Nanobody substitutions against a metal-sensing transcriptional repressor from Bacillota

The target repressor, possibly a single domain of it: MTTPGPASCKEILQRLRTLKGHVTGVEKMIEEGADCSALLVQVAALDAILGRIRDYLLEEQLESCLREAAHLPEEDRSRRVHEVVSTWSKLLNKK

The starting nanobody: QVQLQESGGGLVQAGGSLRLSCAASGITSRPILSAWYRQTPGKQRERIAIIRLSGRTDYVDSVKGRFTISRDDAKNTMYLQMNSLIPEDTAVYYCNLRLIRDEELKDFWGRGTQVTVSS

A model of the two together, with the target as the first chain:
């Protein structure tokens, strides 16, 4: 089990706080009758914030795996890396 | 087929600047690690700058503060901005991407671009 380091936690929390404020803003836009074009721009911004959070978590997961695997015999190291890569590869695909 | 093409190298006077580009084609996943290396004749290739999936960067001491690695994910292009160049920066510069391909981590390299800094 991998937990984010202190610097990554700080970055993730900062982006979560931005996300909360942004969601509140979009909620108000809907209440005020904003059109779909304006809302799509805001939804894309929310998606980008979530993407940054995901990238920090993926980086931590992959770096932790590589650090731990460095202490394993070659065969075990390759298997461990393959498992992590297979599990998370879809989150690395380009949309 | 993954292909990397460096550009932007050349001859520059000391104190000058250059911007290297590395355009990637044939990639279907985002790089886990993107890096610039350089090599002078008779020496081993040195990794001088990296940018990670999260966007975090690291540099060797000899270029820290003078070089900046960056990327444009929409263009599949990585950059190295090189400022305050000195003759010791003369080298062939290579870009490197670490990708997931066929469920394995694989490294891909460009052919290199020459940077020459005259005094």
């Amino acid at each position: 089990m991998t937990t984010p380091g202190p610097a990554s936690c700080k970055e993730i929390l900062q982006r979560l706080r931005t996300l909360k404020g942004h969601v509140t803003g979009v909620e108000k836009m809907i209440e005020e009758g904003a059109d779909c074009s304006a809302l799509l721009v805001q939804v894309a911004a929310l998606d980008a914030i979530l993407g940054r959070i995901r990238d920090y978590l993926l980086e931590e997961q992959l770096e932790s795996c590589l650090r731990e695997a460095a202490h394993l015999p070659e065969e075990d190291r390759s298997r461990r890396v393959h498992e992590v890569v297979s599990t998370w590869s879809k989150l690395l695909n380009k949309k | 087929q993954v292909q990397l093409q460096e550009s932007g190298g050349g001859l520059v006077q000391a104190g000058g600047s250059l911007r290297l580009s590395c355009a990637a084609s044939g990639i279907t996943s985002r790089p886990i690690l993107s890096a610039w290396y350089r090599q002078t004749p008779g020496k081993q290739r040195e990794r001088i700058a990296i940018i990670r999936l999260s966007g975090r960067t690291d540099y060797v001491d000899s270029v820290k503060g003078r070089f900046t690695i960056s990327r444009d994910d929409a263009k599949n292009t990585m950059y190295l901005q090189m400022n305050s160049l000195i003759p010791e920066d003369t080298a062939v510069y290579y870009c490197n991407l670490r990708l997931i391909r066929d469920e394995e981590l694989k490294d891909f390299w460009g052919r290199g671009t020459q940077v020459t800094v005259s005094s």

The site was largely helical. It combined an acidic stretch of the target (D55, E59, E63), a hydrophobic patch (L58, L62, L66, V81, V85, L92) and the C-terminal tail around K94. Residues are numbered sequentially along each chain, not by an antibody scheme. All structures and binding effects here came from computation, not experiment.

The first design combined T28->R, L53->Y and L105->Y. In the nanobody, T28 of CDR1 made a backbone hydrogen bond with target K94, L53 of CDR2 lay against target D55, L58 and L92, and L105 of CDR3 against target L66, V81 and V85. Predicted affinity decreased sharply, and no reliable pose emerged. The tyrosines may have fitted poorly where the leucines had sat.

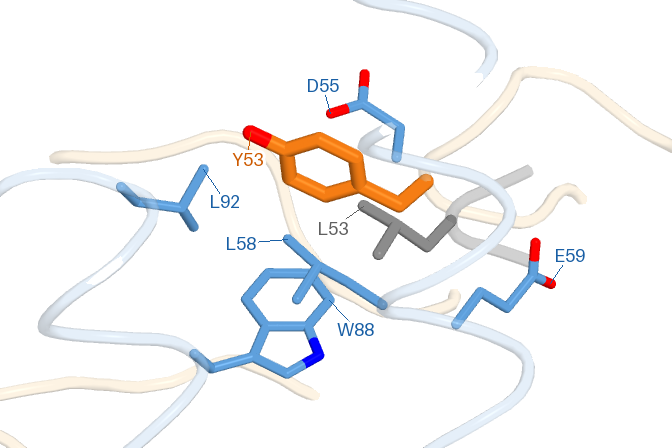
L53->Y near target D55, L58 and L92, with the old side chain gray, the new one orange and target residues blue. Throughout, dashed lines are the polar contacts of just the one model drawn; only those that persist from model to model count as bonds in the text.

Next came R52->Q, S54->W and G55->D in CDR2. R52 formed a salt bridge with target E63, S54 touched target Y56 and hydrogen-bonded to E59, and G55 had no stable partner. The set was computed to be highly unfavorable. Its placement was uncertain, but trading positive charge for negative beside an acidic helix probably hurt.

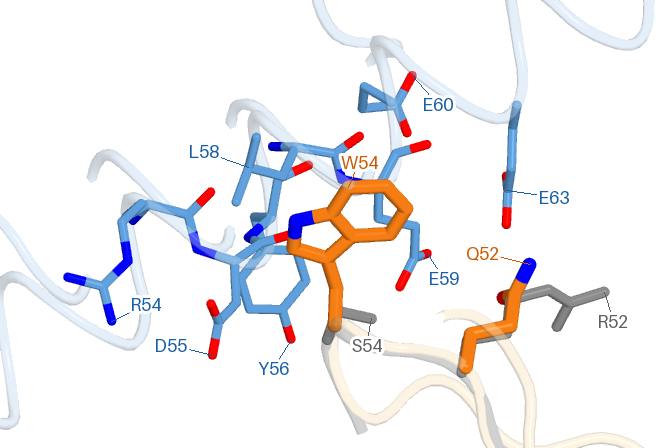
S54->W and R52->Q overlaid on the earlier pose, near target Y56, E59 and E63.

S54->D, E103->D and L105->I altered the serine at target E59, the leucine on the hydrophobic patch, and a CDR3 glutamate hydrogen-bonded to target H82 and S86. A large decrease in predicted affinity followed, with no dependable pose. Repulsion between the new D54 and target E59 was one plausible cause.

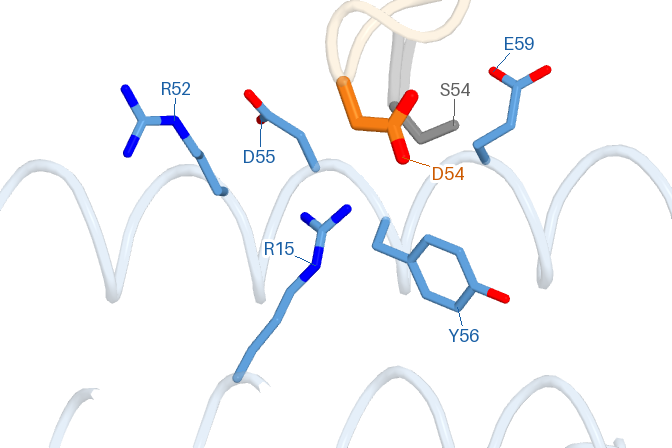
S54->D among target D55, Y56 and E59.

Another design carried S29->G, R52->Y and L105->R. S29 in CDR1 rested on target L92, R52 paired with target E63, and L105 covered the hydrophobic patch. This was computed to be strongly unfavorable. The binding geometry was unresolved, though losing a salt bridge and putting charge among nonpolar residues could both be costly.

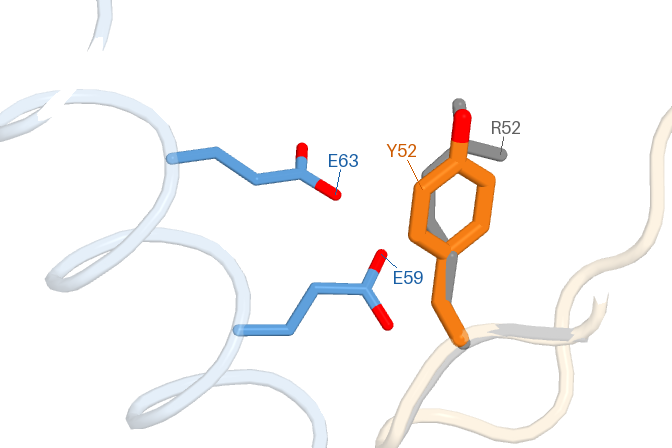
R52->Y overlaid on the earlier pose, beside target E59 and E63.

R30->K was paired with S54->R. Although close to the like-charged target R54, the nanobody's R30 bridged to target D55 and hydrogen-bonded to the backbone of L91 and L92, while S54 engaged target E59. Predicted affinity decreased greatly, leaving no trustworthy pose. Lysine may not reproduce arginine's hydrogen bonds, and position 54 may lack room for a long side chain.

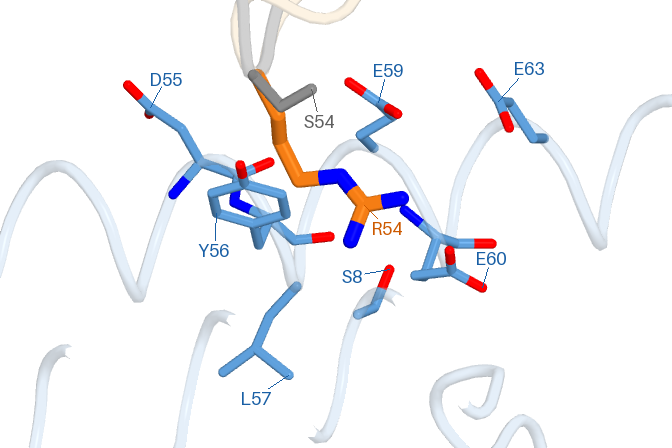
S54->R overlaid on the earlier pose, near target Y56, E59 and E60.

In CDR3, I100->P and E103->H replaced an isoleucine touching target V85, S89 and L92 and the glutamate at target H82 and S86. Predicted affinity increased, making this the current lead. P100 touched only L92, while H103 packed against H82 and S86, keeping the hydrogen bond to S86 but not to H82. Nanobody I27 gained contact with target K94, and S29, I32 and L53 eased away from L92. The contacts did not clearly explain the gain; proline may have stiffened the loop.

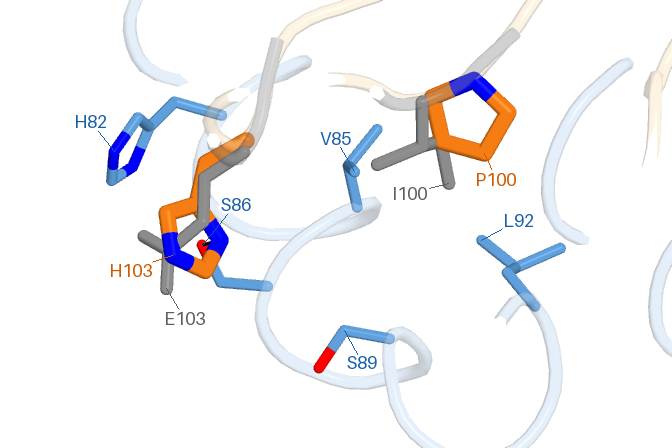
E103->H and I100->P against target H82, V85, S86 and L92.

On that background came S29->R and L53->A. S29 now only grazed target residues 92 to 94, and L53 lay against target D55 and L58. The pair was computed to be very unfavorable and could not be placed reliably. Alanine presumably gave up useful packing, although the arginine may have contributed too.

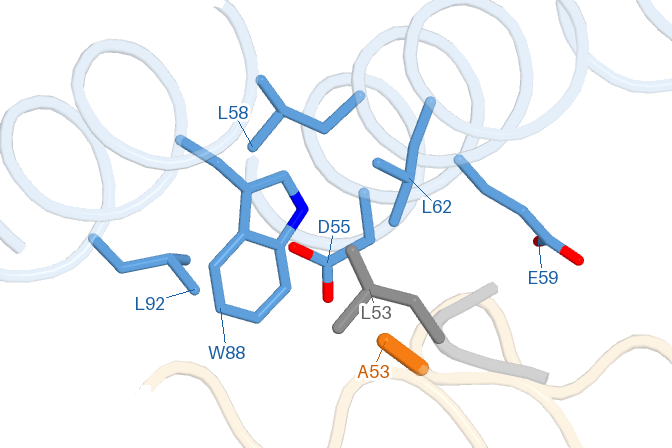
L53->A near target D55, L58 and L62.

L105->F was tested alone, on the leucine that met target L66, V81 and V85. Predicted affinity decreased steeply, and no credible pose remained. Since phenylalanine is also hydrophobic, shape probably mattered here as well as chemistry.

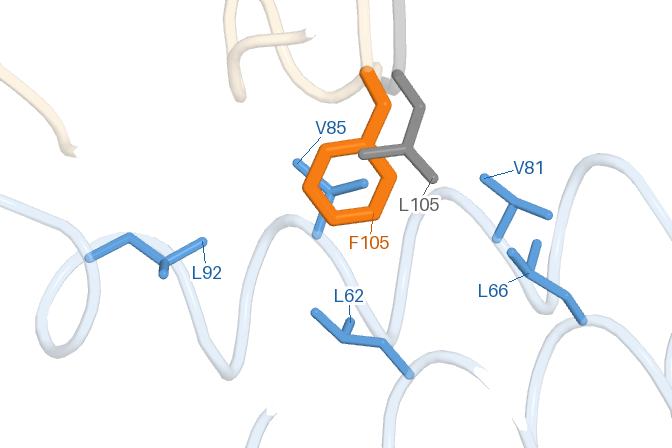
L105->F beside target L66, V81 and V85.

L53->R and P100->Y changed the residues touching target D55 and L58, and target L92, respectively. Together they were computed to be markedly unfavorable, with no well-defined complex. Even with D55 nearby, arginine may have been a poor replacement for leucine's packing, and tyrosine removed any restraint the proline supplied.

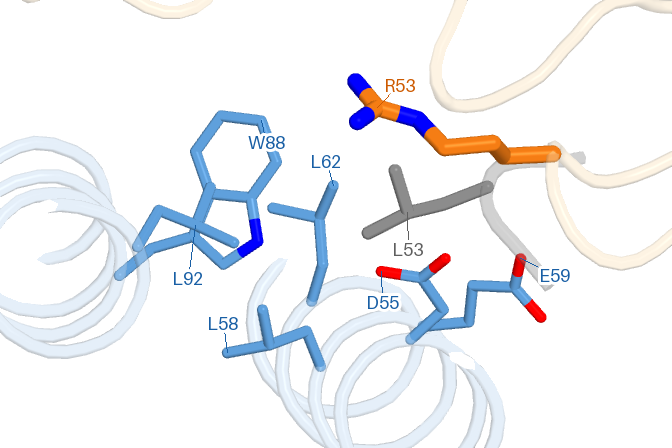
L53->R near target D55, L58 and E59.

The following design joined S29->L to R56->G. S29 was peripheral, while R56 in CDR2 hydrogen-bonded to target S8, lay on Y56 and formed a salt bridge with E59. There was a large decrease in predicted affinity. The pose was uncertain, but glycine could make none of those side-chain interactions.

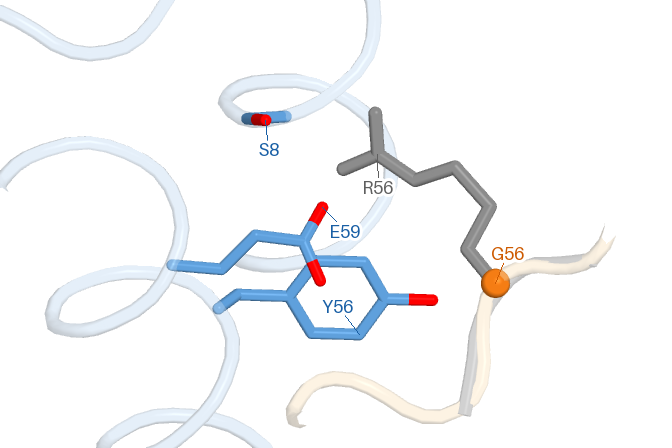
R56->G overlaid on the earlier pose, with target S8, Y56 and E59.

R30->T with L53->R replaced both the arginine linking target D55 to L91 and L92 and the leucine on target L58. The combination was computed to be strongly unfavorable and gave no settled pose. An arginine at 53 apparently could not stand in for the one at 30.

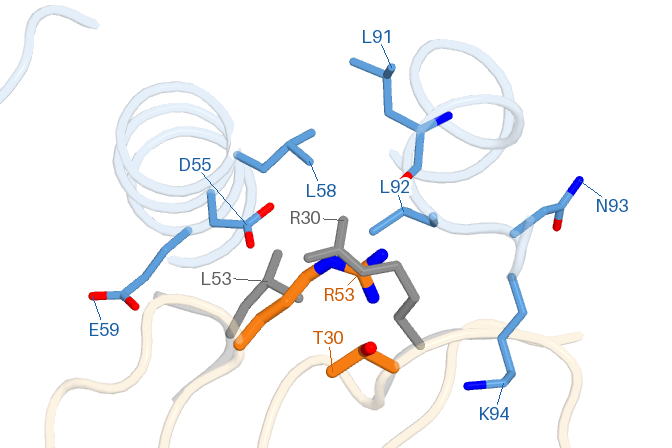
R30->T and L53->R overlaid on the earlier pose, near target D55, L58, L91 and L92.

L53->W, S54->H and R56->L rebuilt the part of CDR2 that held the target helix from D55 to E59. Predicted affinity decreased drastically, without a reliable pose. Added bulk and the loss of a salt bridge were both likely contributors.

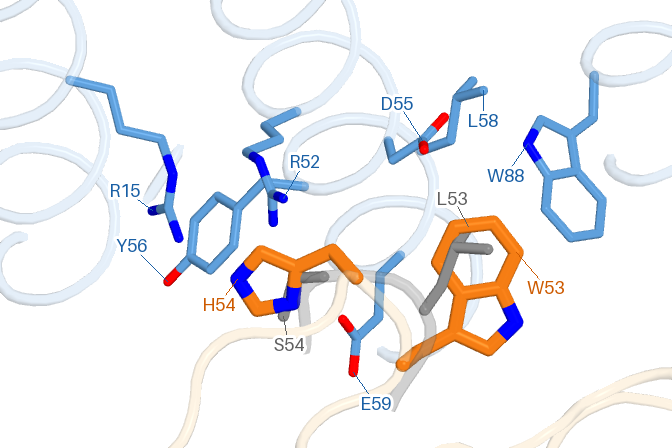
L53->W and S54->H along target D55, Y56, L58 and E59.

Then came L33->Y, R52->K and R98->L. L33 in CDR1 had no persistent target contact, R52 touched target E59 and paired with E63, and R98 in CDR3 brushed target L66. The set was computed to be favorable and became the current lead, retaining P100 and H103. Y33 hydrogen-bonded to E63 and packed against E63 and L66, K52 preserved the salt bridge, and L98 made no stable contact. Tyrosine's added reach was an attractive explanation, but the substitutions were not separated.

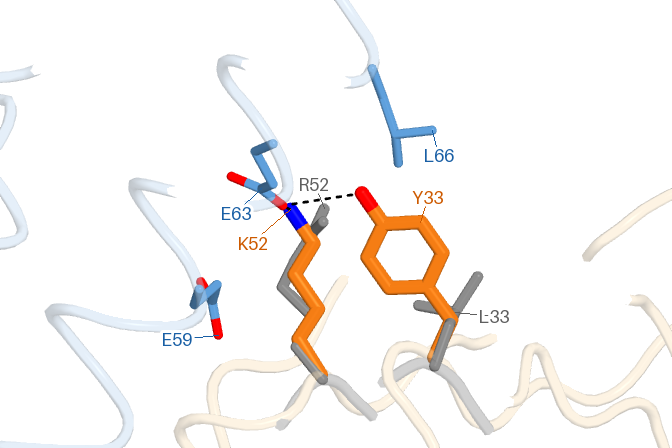
R52->K and L33->Y facing target E59, E63 and L66.

I27->F changed a CDR1 residue lying against target K94. Predicted affinity was essentially unchanged, and the current lead was kept. The ring only skimmed K94, while nanobody R30 gained packing against target L92 and N93, perhaps an even exchange.

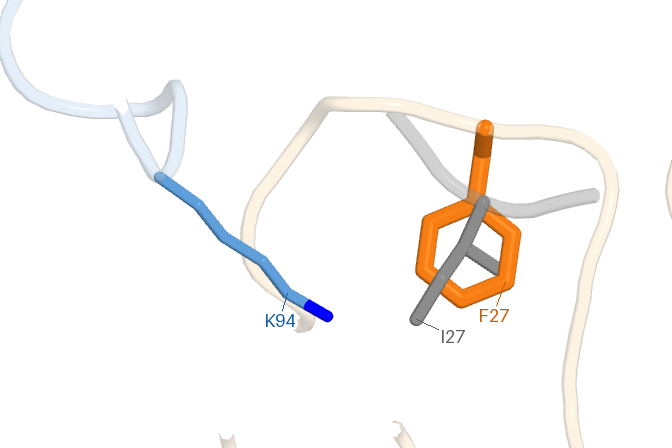
I27->F next to target K94.

L53->F was a single substitution at the contact with target D55 and L58. It was computed to be highly unfavorable. The ring met target D55, W88 and L92 but no longer L58, and its backbone hydrogen-bonded to E59. Despite some added packing nearby, CDR1 lost the I27 and T28 contacts with target K94 and the R30 hydrogen bond to target L91. The larger residue seemed to gain local contacts by loosening the hold on the tail.

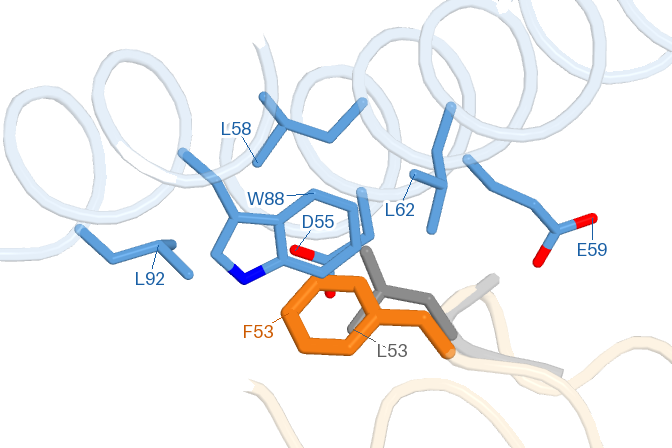
L53->F among target D55, L58, W88 and L92.

L53->H and S54->T altered that same leucine and the serine on target Y56 and E59. Predicted affinity decreased severely, and the nanobody had no convincing placement. Histidine's polar ring or threonine's extra methyl may have disturbed a close fit.

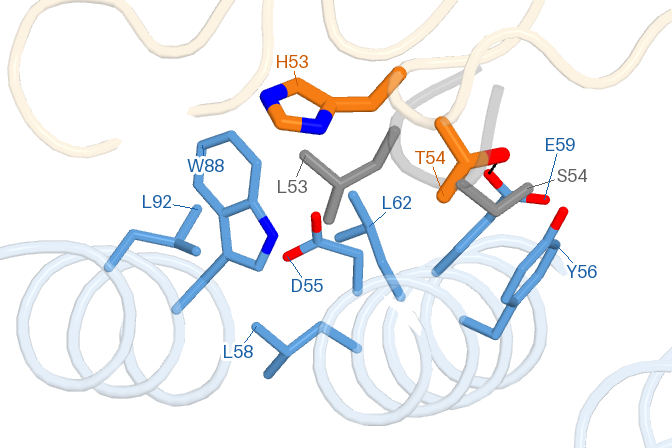
S54->T and L53->H near target Y56, L58 and E59.

I32->L swapped a CDR1 residue touching target L62 for its isomer. An increase in predicted affinity made this the current lead. L32 kept L62 and also reached target E59, although nanobody Y33 lost its packing on target L66. Moving the branch point outward probably suited this surface better.

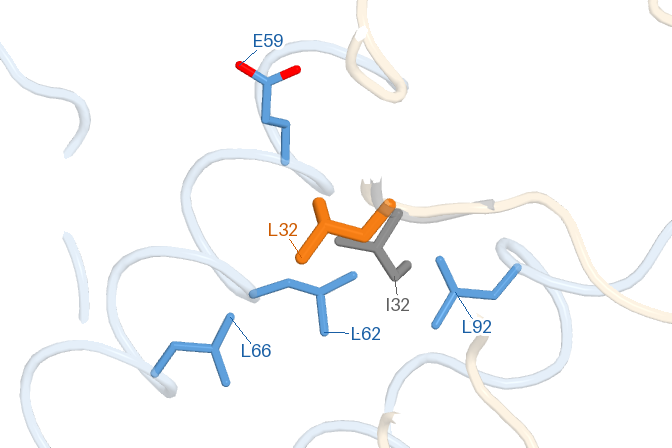
I32->L beside target E59, L62 and L66.

T28->I, Y33->I and H103->N changed residues hydrogen-bonded to target K94, E63 and S86, respectively. The design was computed to be unfavorable. I28 kept the backbone bond and nanobody K52 gained packing on E63, but I33 lost steady contact, and N103 touched target H82 and S86 without the hydrogen bond. The missing polar interactions were the likely cost.

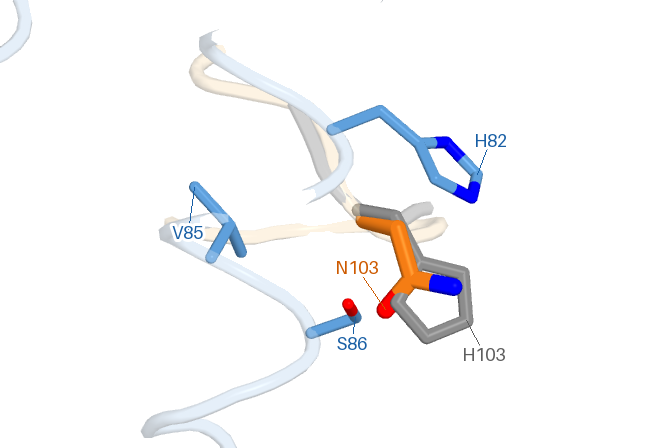
H103->N near target H82, V85 and S86.

S29->P, R30->T and L32->F reworked CDR1, where S29 skirted the target's tail, R30 linked it to target D55, and L32 met target E59 and L62. Predicted affinity decreased substantially, and no dependable pose was found. Threonine could not form the salt bridge, and proline or phenylalanine may also have distorted the loop.

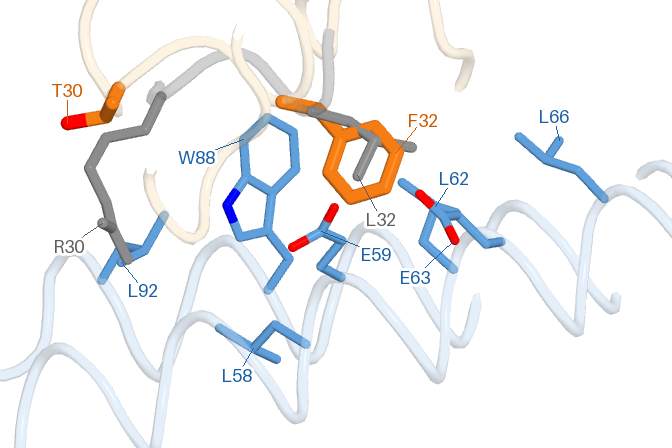
R30->T and L32->F near target E59, L62 and L92.

The best design overall carried I32->L, L33->Y, R52->K, R98->L, I100->P and E103->H. Its predicted affinity was far higher than at the start, with moderate confidence in the modelled interface.

Its sequence: QVQLQESGGGLVQAGGSLRLSCAASGITSRPLYSAWYRQTPGKQRERIAIIKLSGRTDYVDSVKGRFTISRDDAKNTMYLQMNSLIPEDTAVYYCNLLLPRDHELKDFWGRGTQVTVSS

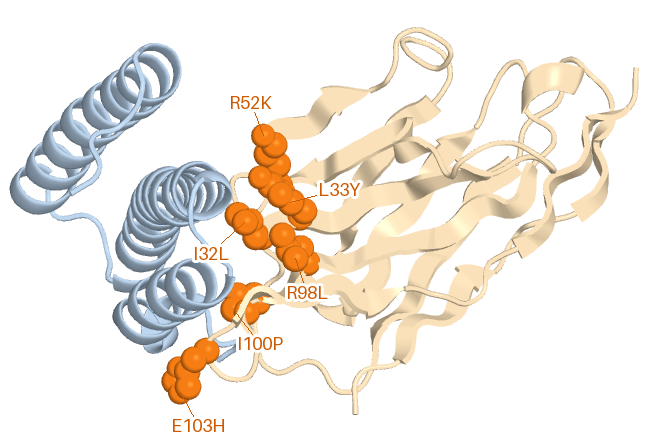
The whole final complex, with the target pale blue, the nanobody pale orange and substituted side chains as orange spheres.

Against this target, the predictions favored positive charges and hydrogen-bond donors facing the acidic stretch: nanobody R30 at target D55, a small serine at 54 and R56 at target E59, and K52 and Y33 at target E63. For the hydrophobic patch they favored leucine at nanobody positions 32, 53 and 105, meeting target L62, L58 and the L66, V81, V85 cluster in turn. At the margins, nanobody P100 rested on target L92, H103 hydrogen-bonded to target S86, and the T28 backbone and framework N76 held target K94.

The clearest thing to avoid was extra aromatic bulk at 53 or 105, where phenylalanine alone greatly decreased predicted affinity. Every design that replaced nanobody R30, S54 or R56, or removed the charge at 52, was also computed to be unfavorable, although those substitutions always came with others and their individual costs remained uncertain.